# Designing a nanobody against a Bacillales acyl-CoA thioesterase

The surface this nanobody covers on its target, an acyl-CoA thioesterase from Bacillales, consists of exposed strands and neighbouring loops, where greasy and charged side chains mingle. Every structure and binding outcome here is computed, and none has been tested by experiment.

Target sequence: MAYSETTIEVRYAETDQMGVVYHANYLAWLEIGRKNFMDDLHLSYYEMEQEGYFMPVLDVSLHYVSPLRYGQNAVVRTWLKGYDGIRTIYGYEVRIEKTGHIALIGETKHACVRKDNFKPVAMRRVLKKWDNKYQELIKAGSEG

Starting nanobody: EVQLVESGGGLVQAGGSLRLSCVASGITKPLLFLAWYRQPPGNERDWVATIIGDRAFYADSVKGRFTVSRDNAKNTLYLQMNSLEPEDTATYYCWDLDNDIWGQGTLVTVSS

Predicted structure:
């Protein structure tokens, strides 16, 4: 299964009074992981938007397993969890770098729309480079 | 399981109005991203309108005549259709983009 890993230093400003990462800040880390995953595939949101499309987030699901604290590093692992040519689902694992323990498991769901009017479109029809890469990733993952 | 049921279709004279409803059931949270499509007889489905949160977007062919709204308390999406024309004759479907679920459709016939 193809995935990308991104290491993030926990910043003091990202923690709450108890010294643990405030739950909302994980979403920013997941976005960084998602961007790096696409970069590793030579895909970018910038190119998609220049072609006239957006990929809004439809749903976010997070499970908090154990806390991350100031002074630790987080490793965000990102992969393509599902793709049907219309919807895209990313999976995420956030681990504490030193111990390898899971801090968070997450999922985001996305769909493609036209930038100018938000008409829903199938990625497989309008973004062939993305569709080809993601079809390959899903096929490889299902055969593993 | 999420289900969508359209209603409000029927026969109407050109220049008339209809209001379609799409009722969602089996949901645990408000649906954010919904759309109306229509399928004219013998043709493919055409996009009509999208609603994301409280913002609505329309196909050029229906701008100024059709209005999308929602009632989150009733989990219902509405399509108000005014100044109907014979080319608006179609089966109208609602689509929940988040779950990729379509309703079964409601037939609108506009006679000249």
């Amino acid at each position: 299964m193809a995935y990308s890993e991104t290491t993030i230093e926990v910043r003091y400003a990202e923690t709450d009074q108890m010294g643990v990462v405030y739950h909302a800040n994980y979403l920013a880390w997941l976005e960084i992981g998602r961007k790096n995953f696409m970069d590793d595939l030579h895909l970018s949101y910038y190119e998609m938007e220049q072609e006239g499309y957006f990929m809004p987030v439809l749903d976010v699901s997070l499970h908090y397993v154990s806390p991350l604290r100031y002074g630790q590093n987080a490793v965000v692992r990102t992969w393509l969890k599902g793709y049907d040519g219309i919807r895209t689902i990313y999976g995420y694992e956030v681990r504490i770098e030193k111990t390898g323990h899971i801090a968070l498991i997450g999922e985001t769901k996305h769909a493609c729309v036209r930038k100018d009017n938000f008409k829903p479109v199938a990625m497989r029809r309008v973004l062939k480079k993305w569709d080809n890469k993601y079809q390959e990733l899903i096929k490889a993952g299902s055969e593993g | 399981e999420v289900q969508l049921v359209e209603s409000g279709g029927g026969l109407v004279q050109a220049g008339g109005s209809l209001r379609l409803s799409c009722v969602a059931s089996g949901i645990t949270k408000p649906l954010l991203f919904l759309a109306w499509y229509r399928q004219p007889p013998g043709n493919e489905r055409d996009w009509v309108a999208t609603i994301i949160g409280d913002r609505a977007f329309y196909a050029d062919s229906v701008k100024g005549r059709f209005t999308v709204s929602r009632d989150n308390a009733k989990n219902t999406l509405y399509l108000q259709m005014n100044s109907l024309e014979p080319e608006d004759t179609a089966t109208y479907y609602c689509w929940d983009l988040d779950n990729d679920i379509w309703g079964q459709g409601t037939l609108v016939t506009v006679s000249s």

Numbering runs sequentially along each chain and follows no antibody scheme. The strand portion of the site includes target L58, D59 and K109, while the loops supply P56, V57, R87, A111, V113 and N117 through P120. Every swap is in the binder, whose variable loops are CDR1, CDR2 and CDR3. Each design is built on the running best and compared with it, beginning with the starting nanobody.

## Design 1: G53→Y

Problem: G53 in CDR2 makes no steady contact with the target. What does a large aromatic side chain do here?

Solution: Computed binding goes down. The complex has no reliable pose, so contacts cannot explain the loss, and the swap is dropped.

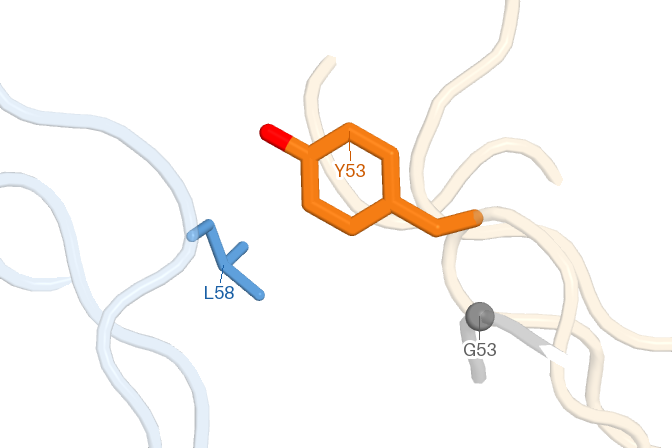
G53→Y near target L58, with the old side chain in gray, the new one in orange and target residues in blue. The close-ups each come from a single predicted structure, whose polar contacts are dashed; a bond that most other predictions lack is treated as absent in the text.

## Design 2: I52→T, F57→Y and D100→A

Problem: I52 and F57 in CDR2 both rest against target F118, while D100 in CDR3 grazes target I86 and R87. What follows from making the first two more polar and removing the charge of the third?

Solution: The design is set aside, as computed binding goes down. Its placement is again uncertain. Hydroxyl groups may suit the F118 ring poorly, but no single swap can be blamed.

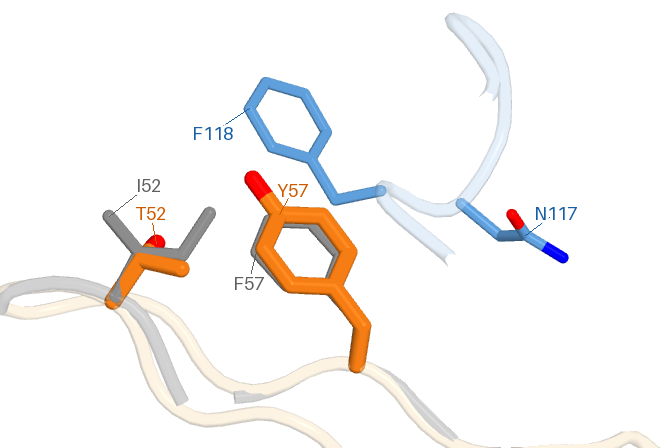
F57→Y and I52→T beside target N117 and F118, with the variant laid onto the earlier design's pose.

## Design 3: F33→L

Problem: F33 in CDR1 sits against target L58, V113 and P120. How does a smaller hydrophobic residue fare?

Solution: Computed binding goes down, and the starting nanobody remains the running best. Without a trustworthy pose, the cause stays open.

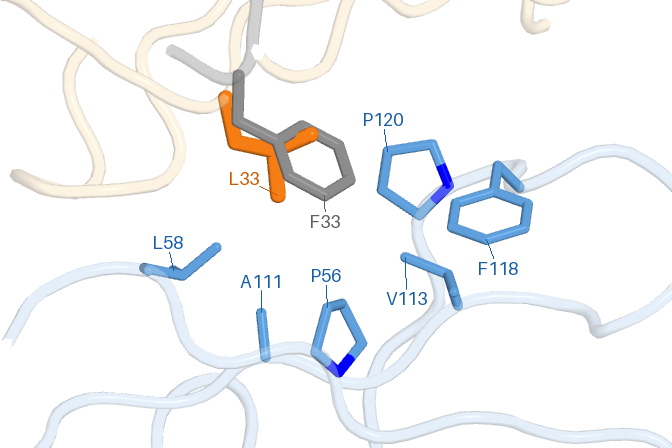
F33→L among target P56, L58, A111, V113, F118 and P120.

## Design 4: A56→G

Problem: A56 in CDR2 has no lasting contact with the target. Does removing its methyl group matter?

Solution: Computed binding goes up, making this the running best. G56 has no steady contact either, but binder L32 now meets target L58, and binder N99 forms a backbone hydrogen bond with target R87. Glycine permits more backbone shapes, which may let the nanobody settle differently.

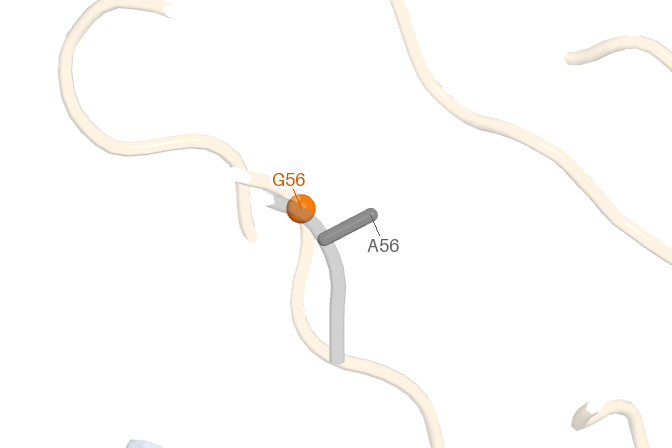
A56→G, with no target residue close enough to be drawn.

## Design 5: G53→Y, F57→G and D98→L

Problem: In CDR2, G53 lacks a steady partner and F57 leans on target F118. D98 in CDR3 has a backbone hydrogen bond with target R87. What happens when one ring is added, another is removed and an acid becomes hydrophobic?

Solution: Computed binding goes up sharply, and all three swaps enter the running best. L98 lies against target L58 and K109. G57 only brushes target N117 and F118, while binder W47 and T50 gain contact with F118. Y53 has no steady partner, and binder N99 loses its bond to R87.

Leucine plausibly suits L58 and the carbon stem of K109, and losing the F57 ring may let neighbours approach F118. This design alone cannot divide the credit.

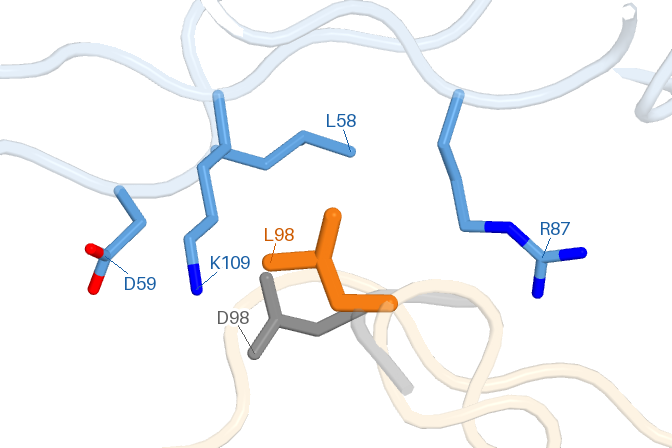
D98→L beside target L58, D59, R87 and K109.

## Design 6: I52→F

Problem: In the running best, I52 touches target P56, V113 and F118. What does a ring do in this hydrophobic spot?

Solution: Computed binding goes down, so isoleucine stays. F52 keeps P56 and F118 but loses V113. Binder L32, W47 and L97 also lose contact with target L58, F118 and R87, respectively. The bulkier ring probably disturbs the surrounding fit.

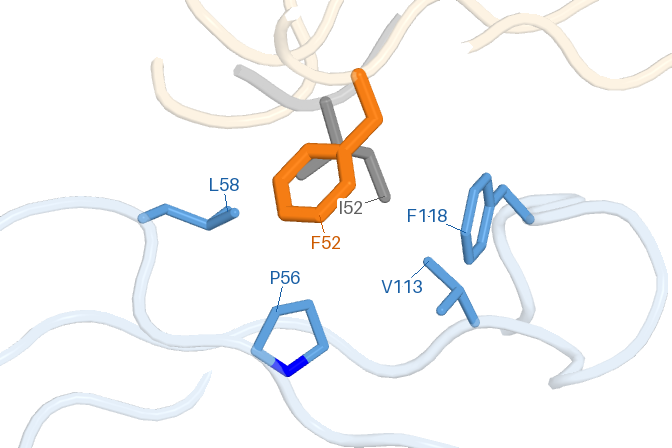
I52→F among target P56, L58, V113 and F118.

## Design 7: K29→Y

Problem: K29 in CDR1 forms a salt bridge with target D59. How does tyrosine compare?

Solution: Lysine is retained, because computed binding goes down. Y29 finds no steady partner, and the same L32, W47 and L97 contacts disappear as in design 6. An uncharged side chain cannot form a salt bridge, which likely accounts for the loss.

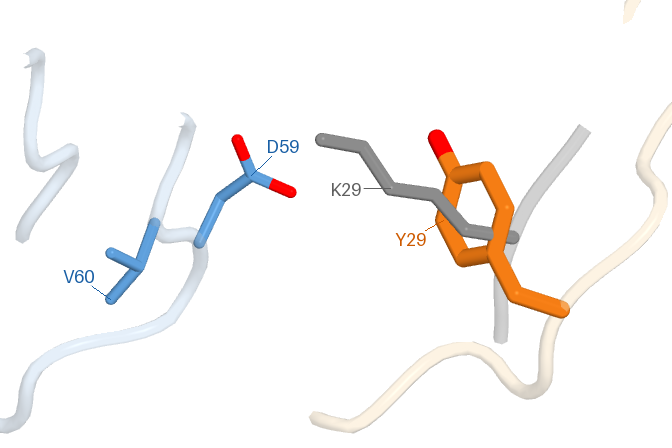
K29→Y near target D59 and V60.

## Design 8: F33→L

Problem: F33 still touches target L58, V113 and P120, but CDR2 and CDR3 have changed since design 3. What does leucine do in this setting?

Solution: This time computed binding goes up, and L33 joins the running best. It touches only L58, while binder L97 regains target P120 and binder W47 loses target F118. The smaller residue may let the remodelled loops sit more comfortably, although the contacts do not settle the matter. The same swap can have opposite effects in different backgrounds.

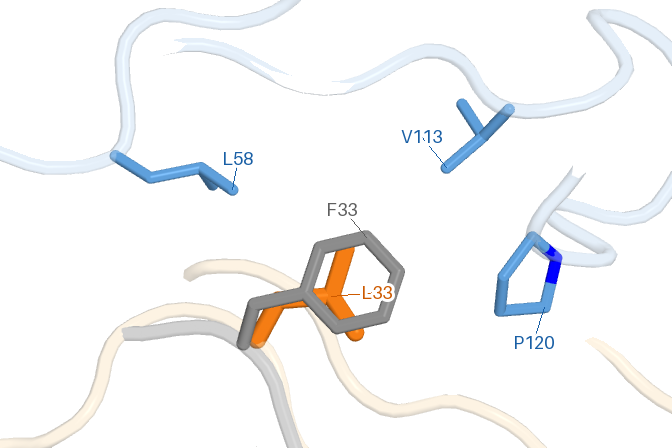
F33→L beside target L58, V113 and P120.

## Design 9: L33→I, Y53→S and L98→G

Problem: L33 rests on target L58, and L98 on target L58 and K109. Y53 now hydrogen-bonds to the backbone of target V57. What comes of reshaping L33 and shortening the other two?

Solution: Computed binding goes down steeply, and all three swaps are discarded. I33 touches P56 and L58, S53 has no steady contact, and G98 makes only a backbone hydrogen bond with K109. Losing both the L98 packing and the Y53 bond is a plausible cause, though the effects cannot be separated.

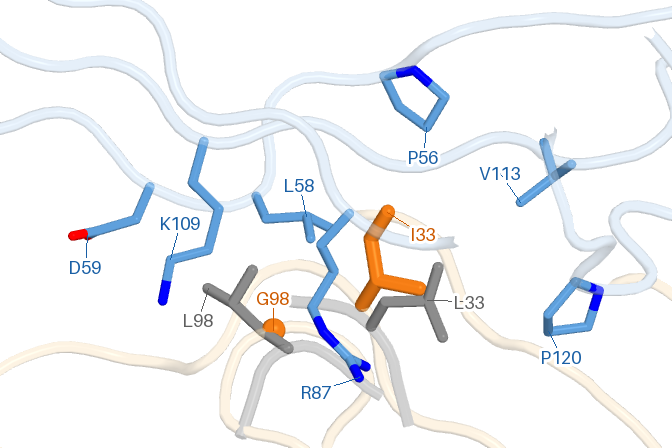
L98→G and L33→I, with nearby target residues including P56, L58, K109 and V113.

## Design 10: L33→K

Problem: L33 lies against target L58, next to the acidic D59. How does a long, positively charged side chain fare?

Solution: Computed binding goes down a long way, so L33 stays. K33 still touches L58 and hydrogen-bonds to its backbone, but makes no salt bridge with D59. Binder L32 loses L58, and binder L97 loses its packing against target R87. One hydrogen bond probably cannot repay the cost of placing a charge in greasy surroundings.

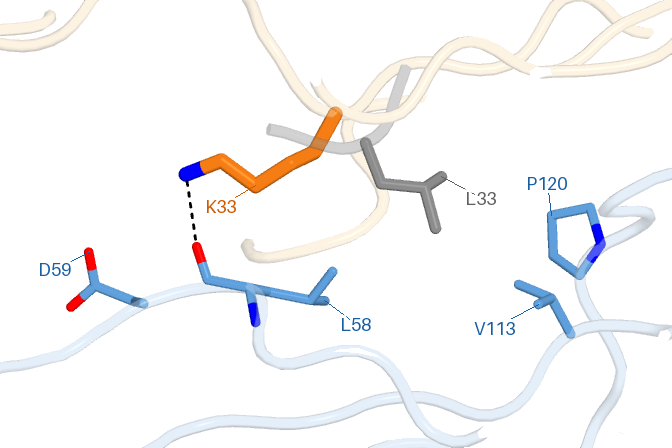
L33→K near target L58, D59, V113 and P120.

## Design 11: R55→K

Problem: R55 in CDR2 lies along target F118. Does it matter which basic residue sits here?

Solution: Computed binding holds about level, and the running best keeps arginine. K55 also touches F118, suggesting that either long side chain can cover the ring.

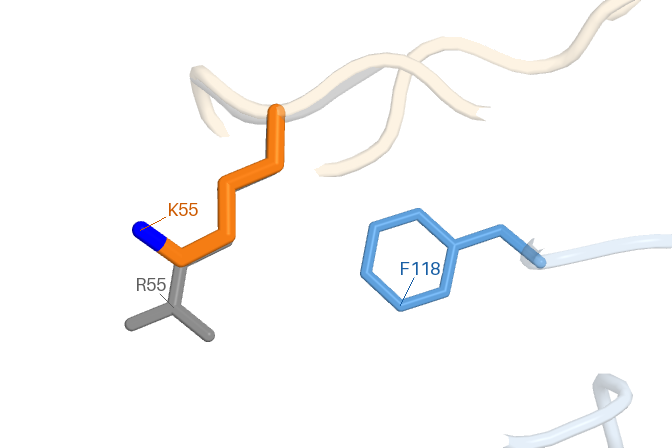
R55→K beside target F118.

## Design 12: N99→R

Problem: N99 in CDR3 currently has no steady target contact. What does a longer, charged residue bring?

Solution: There is little change in computed binding, so N99 remains. R99 finds no steady partner either. A backbone-to-backbone hydrogen bond appears between binder Y58 and target N117, without evident benefit.

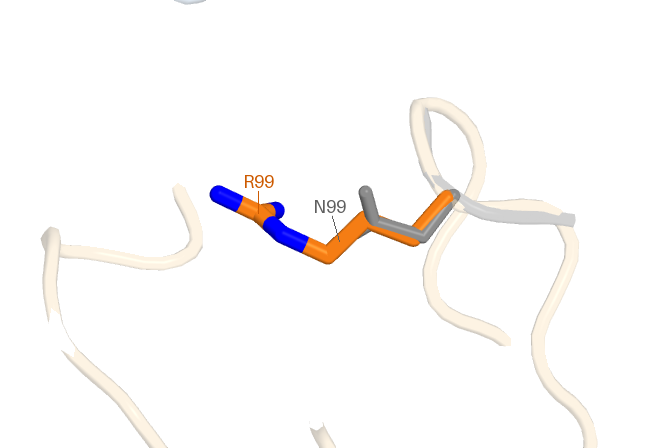
N99→R, with no target residue near enough to be drawn.

## Design 13: L31→A

Problem: L31 in CDR1 makes no persistent contact with the target. What is the effect of trimming it?

Solution: Computed binding stays much the same, and the swap is not carried forward. A31 likewise has no steady contact, so this side chain probably contributes little to the interface.

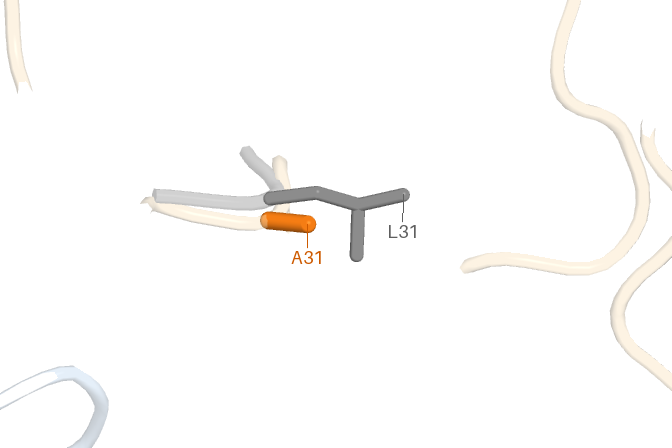
L31→A, with no target residue within drawing range.

## Design 14: L32→A

Problem: L32 in CDR1 touches target L58. What does the same trimming do here?

Solution: The running best is unchanged, since computed binding hardly moves. A32 still reaches L58, which suggests that a methyl group is enough for this contact.

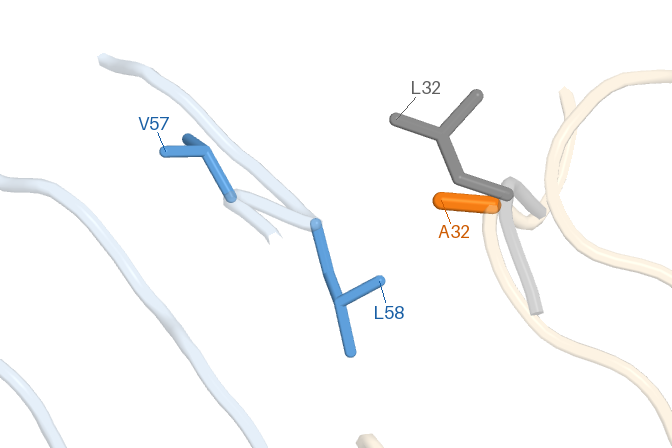
L32→A beside target V57 and L58.

## Design 15: G57→F

Problem: G57 only skims target N117 and F118. What happens when the original phenylalanine returns?

Solution: Computed binding goes down heavily, so glycine stays. F57 presses on N117 and F118, but binder T50 and R55 lose their packing against F118, and a backbone hydrogen bond with target R87 shifts from binder L97 to L98. The ring appears to crowd out its neighbours. This single swap shows that G57 matters in the running best.

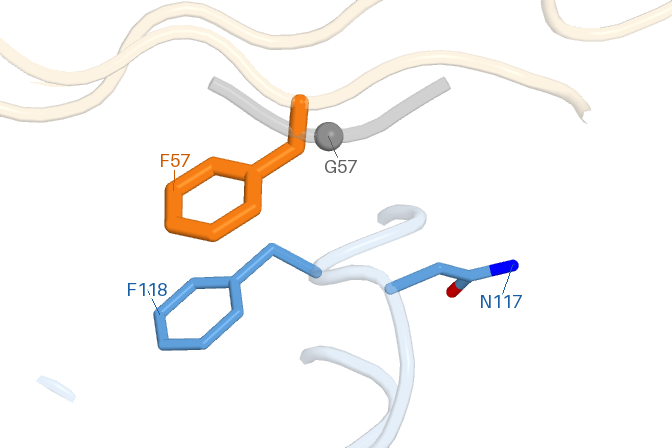
G57→F against target N117 and F118.

## Design 16: I52→F

Problem: With L33 in place, I52 touches only target F118. How does phenylalanine fare in this arrangement?

Solution: Once more computed binding goes down, and I52 is kept. F52 reaches target P56, L58 and F118, but binder Y53 loses its bond to target V57, and binder L97 its packing against target R87. The ring seems to gain its contacts at the expense of other residues.

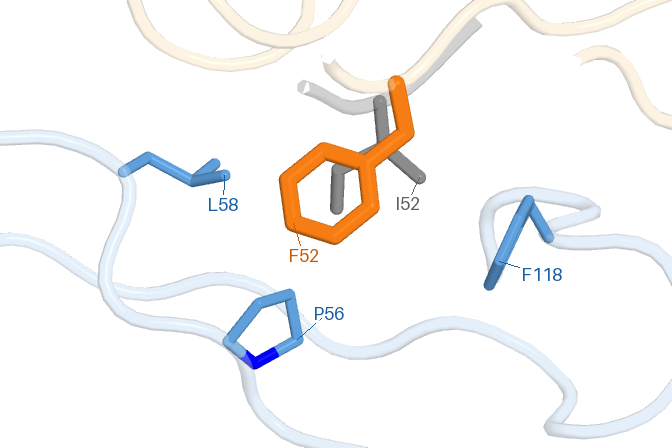
I52→F beside target P56, L58 and F118.

## Design 17: N99→T

Problem: N99 still lacks a steady partner. What does a small, branched polar residue do?

Solution: Computed binding is essentially unchanged, and asparagine stays. T99 makes no steady contact, so the position seems tolerant, as with arginine. Binder L97 loses its packing against target R87 here too, so that loss alone is unlikely to explain the earlier declines.

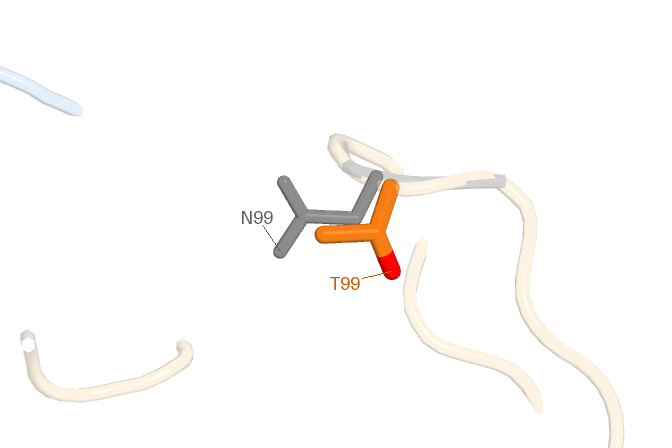
N99→T, with no target residue close enough to be shown.

## Design 18: L98→Q

Problem: L98 nestles against target L58 and K109. How does a polar residue of similar size compare?

Solution: Computed binding goes down, and leucine is retained. Q98 only grazes target L58, D59, R87 and K109. Its amide likely matches the nonpolar surface less well, which supports a role for hydrophobic packing here.

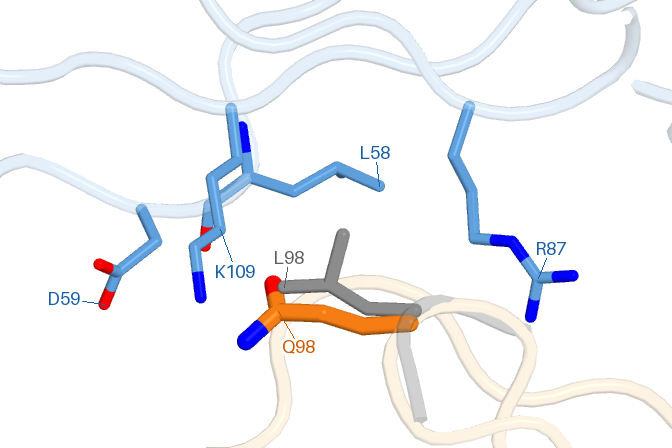
L98→Q among target L58, D59, R87 and K109.

## The overall best

Design 8 is the overall best, carrying F33→L, G53→Y, A56→G, F57→G and D98→L. Its modelled interface is confident, and its computed binding is far above that of the starting nanobody.

Final nanobody: EVQLVESGGGLVQAGGSLRLSCVASGITKPLLLLAWYRQPPGNERDWVATIIYDRGGYADSVKGRFTVSRDNAKNTLYLQMNSLEPEDTATYYCWDLLNDIWGQGTLVTVSS

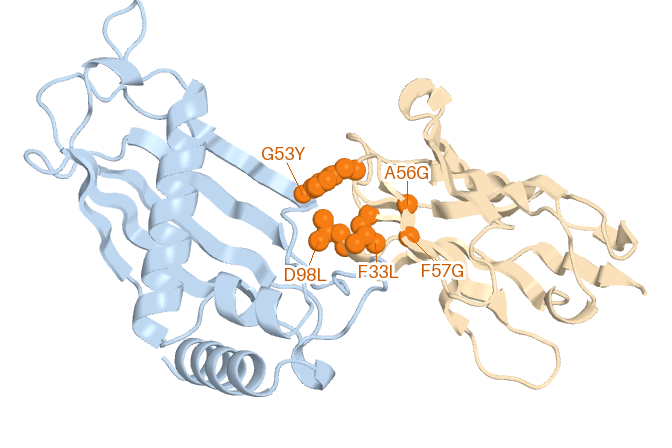
The whole final complex, with the target in pale blue, the binder in pale orange and side chains that differ from the start as orange spheres.

## What this target wants from a binder

The predictions favor moderately sized hydrophobic residues around target L58: leucine at binder position 98 and, once the other swaps are present, at 33. They also favor K29 opposite target D59.

Around target F118, they favor I52 and glycine at binder positions 56 and 57, with T50 and a long side chain at 55 touching the ring. Binder Y53 bonds to the backbone of target V57 in the final model, although its benefit is never isolated.

Binder W47, W95 and L97 cover target P120, while L97 and D100 engage target R87, the latter through a salt bridge. None of these four is swapped alone, so their importance is inferred from the model. Binder positions 31, 32, 55 and 99 tolerate the replacements tried.

In this final setting, the predictions argue against phenylalanine at binder positions 52 or 57, lysine at 33, glutamine at 98 and giving up the charge at 29. They favor side chains that fit while leaving their neighbours room to reach the target.